Shaping a minibinder for the chemotaxis protein CheW

A loop arginine puts a positive charge on an otherwise largely hydrophobic site of CheW, a chemotaxis protein from a Nitrospinota bacterium. A 64-residue minibinder is modelled against this site. All structures and binding effects here are computed predictions, and none is a laboratory measurement.

Target sequence: MMKEYVIFSVGGAWYAFPILNIAFPIMSIGTGKAEKSVMQVQPLPRQGQFMKGLANVHGEICVVLSISAILGLDHGNDDFGVGEGIFFRHTNGYTYGFLLETVPDIISISTDDIEPVPHSLGEAGAHLLVGVYQRENGPLLGMLNPALLVDAARA

Starting binder: MKLKIKPFDDKELHIFLIYIDGEFKFYIFIDKDDPNDVYFGQADDLLDLAYEVKEIVLDRFGLR

That arginine, target R46, shares its loop with Q42, L44 and P45, while the target's strands supply L54, I61, V63 and Y94. The binder meets this surface mostly with side chains from its own strands. Both chains start with a Q42. Each mutant is made from, and compared with, the parent sequence, meaning the best design so far. Swaps are always in the binder and carry forward only where stated.

1. Binder L13 rests on target L44 and P45, and binder Y27 on target Q42 and L54. Does predicted binding survive L13→F/Y27→S intact? No, it weakens sharply, and the mutant cannot be placed reliably on CheW. Serine probably gives up the packing of the tyrosine ring, and phenylalanine may crowd the target loop, but the two effects cannot be separated.

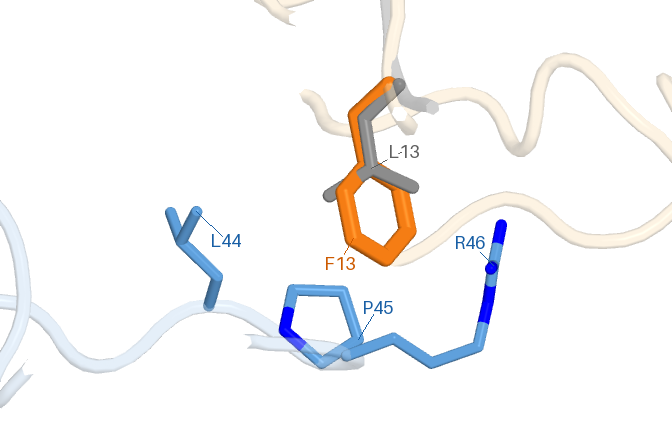
L13→F overlaid on the parent's pose, with the old side chain gray, the new one orange and target L44, P45 and R46 blue. Here and below, any dashes link polar atoms that lie close in one sampled model; a bond that most other predictions lack is treated as absent in the text.

2. Binder Y19 only grazes target N56 and G59, as binder G41 does target Q42. Might Y19→E/G41→Q be expected to bind more poorly? Yes, poorer binding is expected. The new Q41 lies against target Q42 and hydrogen-bonds to it, and binder L17 reaches target N56, but the backbone hydrogen bond between the two Q42 residues disappears. The added contacts may not repay that loss, though neither swap is tested alone.

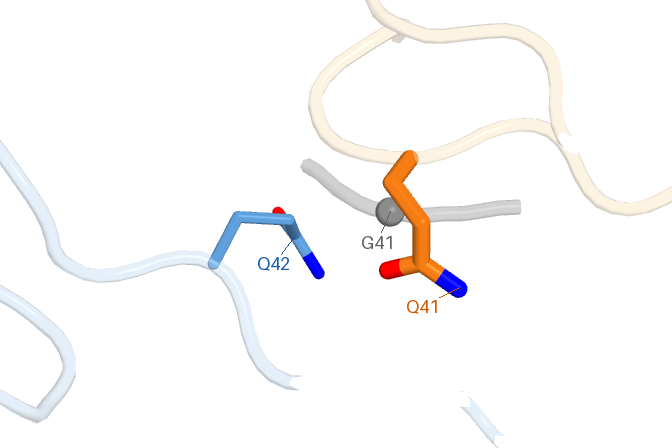
G41→Q beside target Q42.

3. Binder I15, on the second strand, leans on target L44. Is I15→W predicted to bind more strongly than the parent sequence? No, more weakly. Tryptophan spans target L44, L54 and I61, yet binder F8 loses target L54 and binder E12 loses its backbone hydrogen bond to target R46. The large ring seems to gain contact at the expense of other residues.

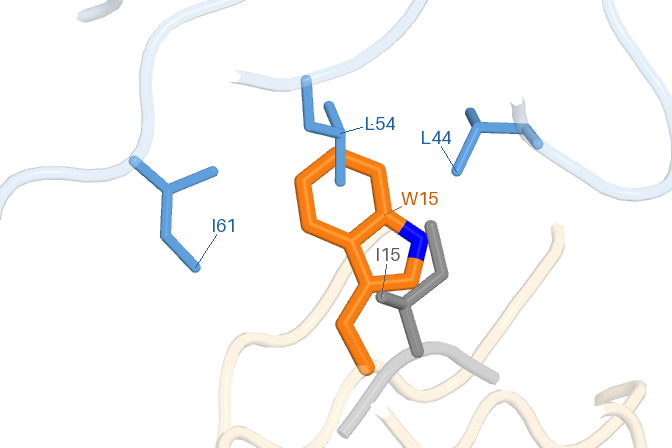
I15→W with target L44, L54 and I61.

4. Binder G41, on the fourth strand, sits just within reach of target Q42. Does modelled binding survive G41→S intact? No, it falls steeply, leaving no dependable bound arrangement. Both mutants that replace this glycine fare worse, suggesting that the backbone here sits best without a side chain.

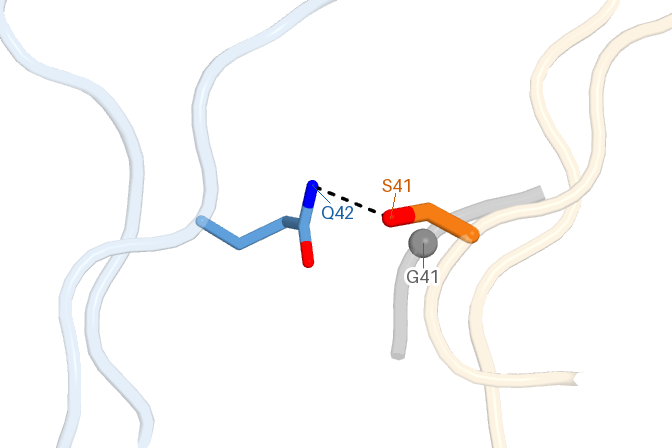
G41→S next to target Q42.

5. Binder F8 nestles among target L54, I61, V63 and Y94, while binder Y27 covers target Q42 and L54. Might F8→A/Y27→A be expected to bind more poorly? Yes, far poorer binding is expected, and no convincing complex forms in the model. Two methyl groups presumably cannot cover the surface that two rings bury, although each ring's share is unknown.

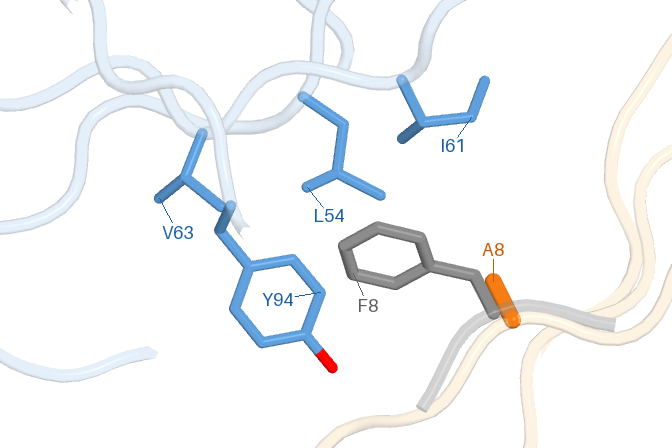
F8→A superimposed on the parent's pose, with target L54, I61, V63 and Y94.

6. Binder D31, on the third strand, forms a salt bridge with target R46. Is D31→R a stronger predicted binder than the parent sequence? No, a weaker one, and its placement is uncertain. Reversing the charge likely turns attraction to the target arginine into repulsion.

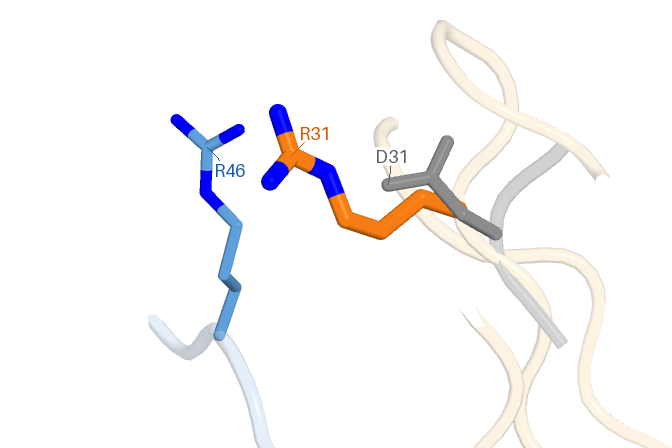
D31→R with target R46.

7. On that same strand, binder F29 lies over target Q42, L44 and P45, while D31 pairs with target R46. Does computed binding survive F29→L/D31→E intact? No, it weakens greatly, with no trustworthy fit to inspect. Both swaps keep the general chemistry, so shape may matter: leucine lacks the flat ring, and glutamate holds its charge farther out. Either could be responsible.

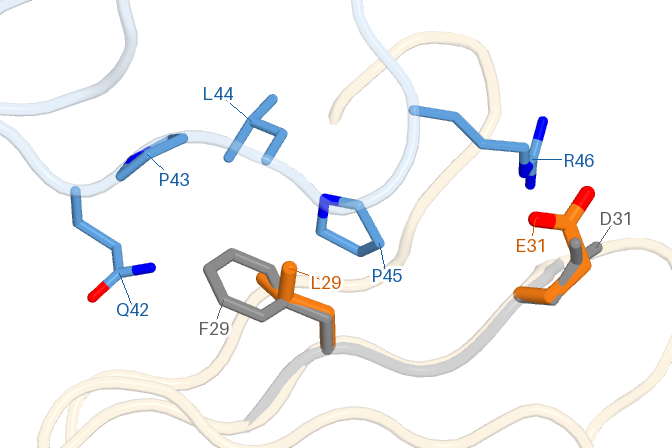
F29→L/D31→E laid onto the parent's pose, with target Q42, P43, L44, P45 and R46.

8. Binder F8 contacts target L54, I61, V63 and Y94, while D10, in a binder loop, merely brushes target L44. Might F8→L/D10→Y be expected to bind more poorly? Yes, weaker binding is predicted. Y10 settles against target L44 and M51, but L8 keeps only target Y94. Target R46 loses both its bonds to binder E12 and pairs with binder D37. The reduced coverage at position 8 is a plausible cause, though Y10 may also disturb the loop.

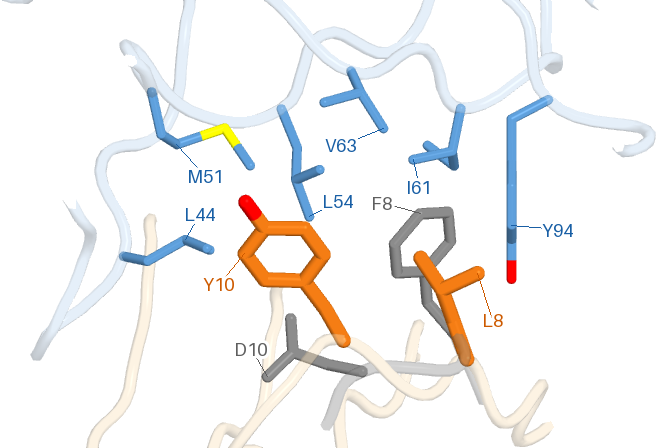
F8→L/D10→Y among target L44, M51, L54, I61, V63 and Y94.

9. Binder Q42 touches target Q42 and makes a backbone hydrogen bond to it, whereas V53, in the binder's helix, has no lasting target contact. Is Q42→N/V53→I predicted to bind more strongly than the parent sequence? Yes, and both swaps carry forward. N42 keeps the hydrogen bond without the packing. Elsewhere, binder D9 gains packing and a backbone hydrogen bond with target Y94, and binder K11 bonds to the backbone of target R154. The binder may be seated a little differently, but neither swap can be credited alone.

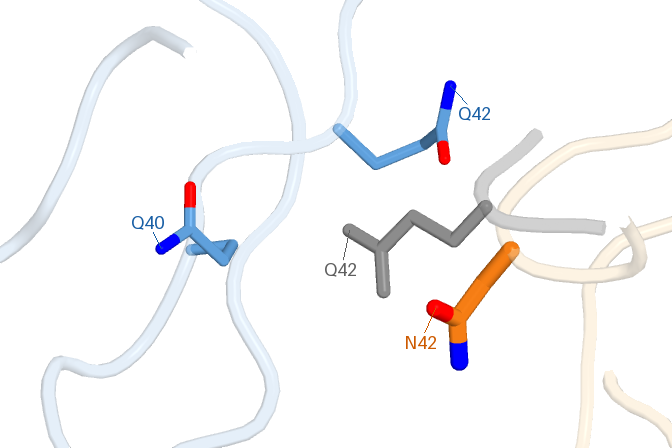
Binder Q42→N with target Q40 and Q42.

10. Binder L17, on the second strand, touches target I61. Does predicted binding survive L17→F intact? Yes, and it improves, so F17 joins the parent sequence. The ring covers both target L54 and I61. Binder F8 trades those two for target M51, and binder K6 and P7 engage target Y94 as D9 loses its hydrogen bond there. A larger, wholly nonpolar side chain appears to fill this patch better.

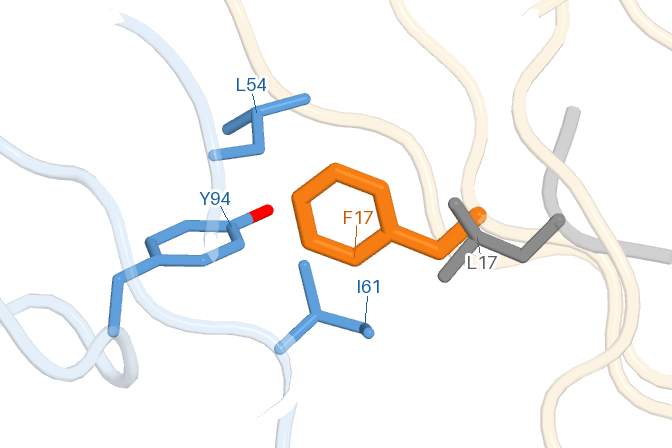
L17→F with target L54, I61 and Y94.

11. Binder F17 and Y27 now share target L54 and I61, with Y27 also meeting target Q42. Might F17→L/Y27→A be expected to bind more poorly? Yes, much poorer binding is expected, and the model finds no settled position. Leucine at 17 supports a complex in earlier designs, so suspicion falls mainly on losing Y27, though that swap is never isolated.

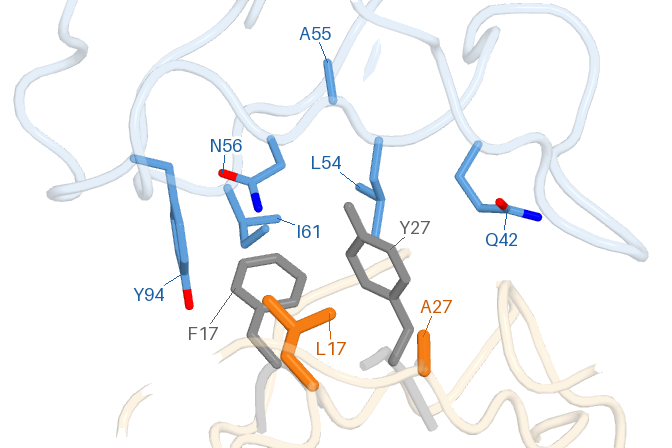
F17→L/Y27→A with target Q42, L54, A55, N56, I61 and Y94.

12. Binder F17 presses against the hydrocarbon side chains of target L54 and I61. Is F17→Y a stronger predicted binder than the parent sequence? No, a far weaker one, without a reliable bound structure. Tyrosine adds only a hydroxyl, which may lack room here or be buried without a hydrogen-bond partner.

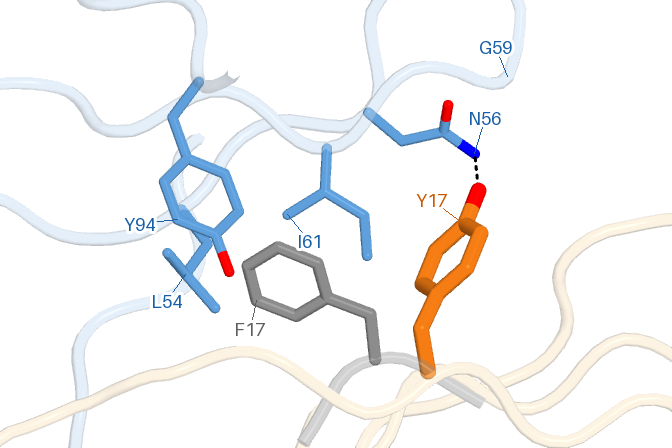
F17→Y near target L54, N56, G59, I61 and Y94.

13. Binder L13 sits on target L44 and P45. Does modelled binding survive L13→I intact? No, it weakens. Isoleucine touches target P45 and R46, leaving L44 to binder I15, and binder N42 loses its backbone hydrogen bond to target Q42. Branching closer to the backbone probably alters the fit along the target loop, even at equal size.

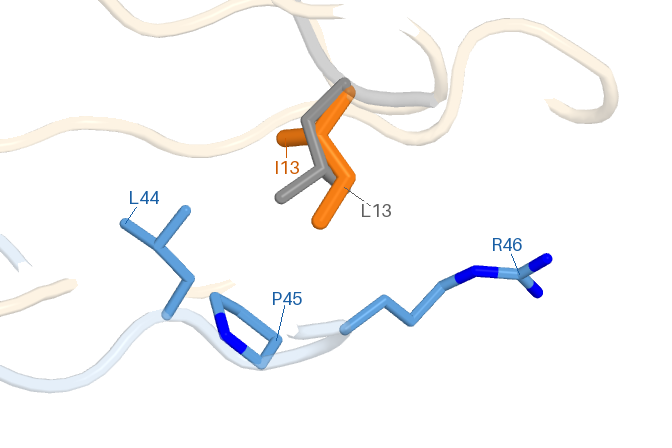
L13→I alongside target L44, P45 and R46.

14. Binder F24, on the third strand, rests against target I61. Might F24→Y be expected to bind more poorly? Yes, a large loss is predicted, and the binder's position becomes unclear. As at position 17, a hydroxyl near target I61 may be costly to strip of water.

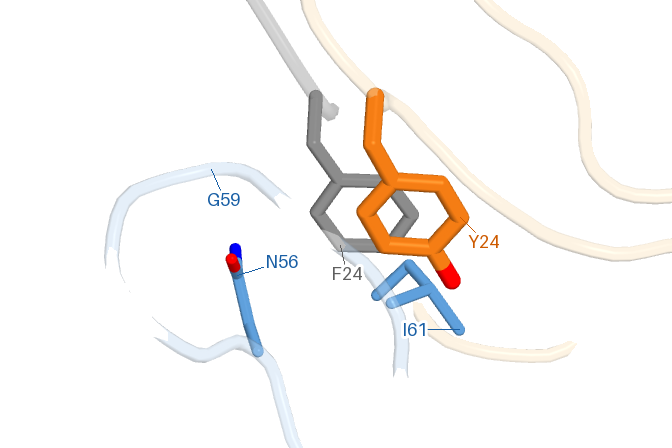
F24→Y with target N56, G59 and I61.

15. Binder F29 now bridges target L44 and P45 in the loop and L54 on a strand. Is F29→H predicted to bind more strongly than the parent sequence? No, far more weakly, and no credible complex emerges. Histidine keeps a flat ring, but a smaller, polar one likely suits these nonpolar partners poorly.

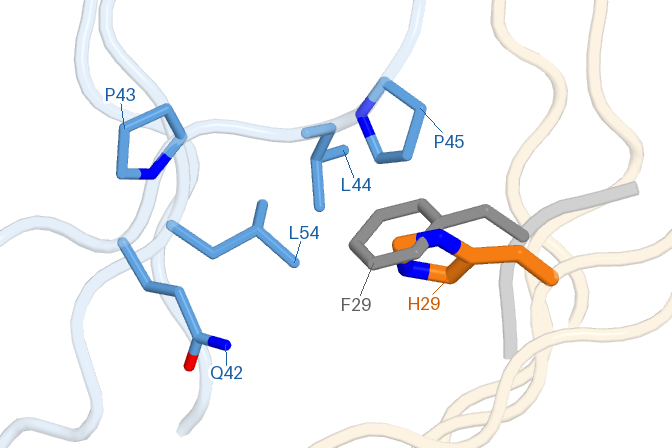
F29→H with target Q42, P43, L44, P45 and L54.

16. Binder F17 covers target L54 and I61. Does computed binding survive F17→H intact? No, it drops sharply, and the mutant has no well-defined placement. Together with the tyrosine result, this suggests that being aromatic is not enough and that the side chain here must also be nonpolar.

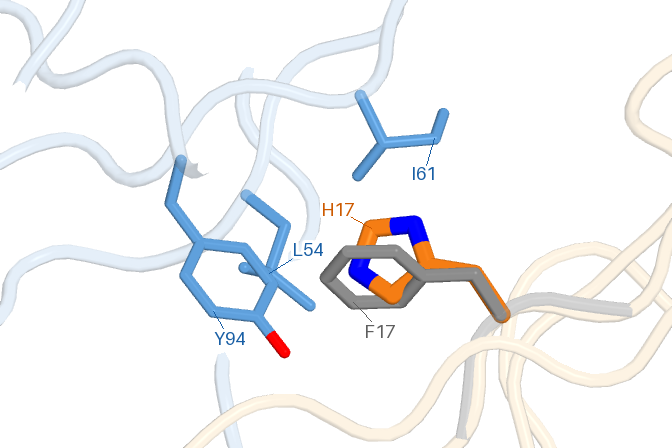
F17→H overlaid on the parent's pose, with target L54, I61 and Y94.

17. Binder E12, a loop residue that starts out salt-bridged to target R46, by now only skims it. Might E12→Y be expected to bind more poorly? No, it is predicted to bind better, and Y12 enters the parent sequence. The ring lies along target R46, Q47 and G48. Binder L13 also reaches R46, and binder D33 forms a salt bridge with it. Binder K6 gains a hydrogen bond to the backbone of target G93, while K11 loses one to target A155. Tyrosine probably turns an underused position into packing surface, leaving other acids to meet the charge.

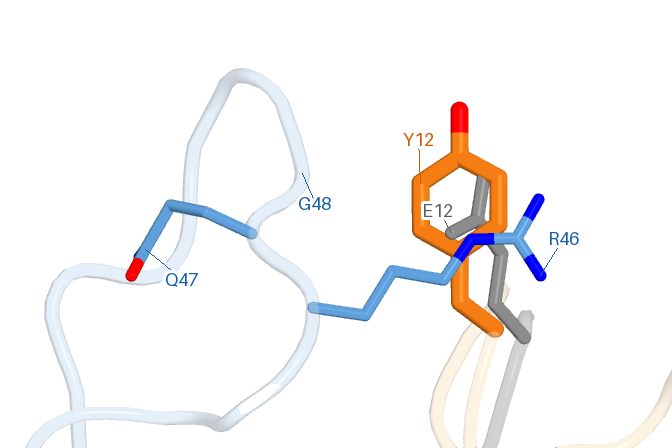
E12→Y with target R46, Q47 and G48.

18. Binder I15 makes only glancing contact with target L44, M51 and L54. Is I15→R a stronger predicted binder than the parent sequence? No, a much weaker one, which cannot be positioned with any certainty. Light contact does not make a position free to change: these hydrophobic surroundings probably cannot accommodate a long, charged side chain.

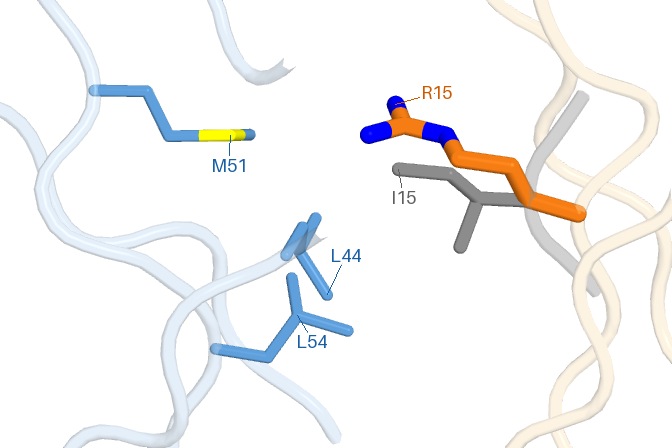
I15→R amid target L44, M51 and L54.

The best design carries E12→Y/L17→F/Q42→N/V53→I. It is predicted to bind far better than the starting binder, and its interface is modelled with confidence.

Final binder: MKLKIKPFDDKYLHIFFIYIDGEFKFYIFIDKDDPNDVYFGNADDLLDLAYEIKEIVLDRFGLR

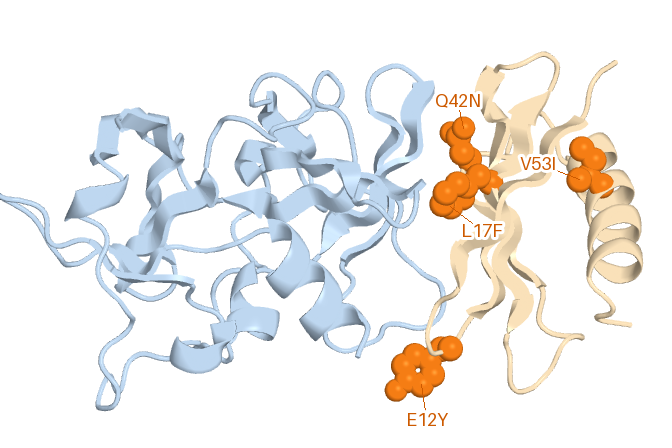
The whole final complex, with CheW pale blue, the binder pale orange and the side chains that differ from the start as orange spheres.

The predictions favor a hydrophobic, ring-rich face against CheW. Binder F17 and F24 cover target I61, with F17 also on L54, and binder F8 meets target M51, V63, Y94, Y96 and R154. Binder Y27 and F29 span the target's loop and L54, while leucine at 13 suits target L44 and P45 better than isoleucine. Phenylalanine is preferred at 17, 24 and 29. Support for F8 and Y27, and for N42 with I53, comes only from paired swaps.

Around target R46, the predictions favor a tyrosine at binder position 12 for packing and an acid at 31 for charge, with D33 adding a further modelled salt bridge. They disfavor polar rings on the hydrophobic patch, a positive charge at 31, a bulky or charged replacement for binder I15, and the loss of glycine at 41.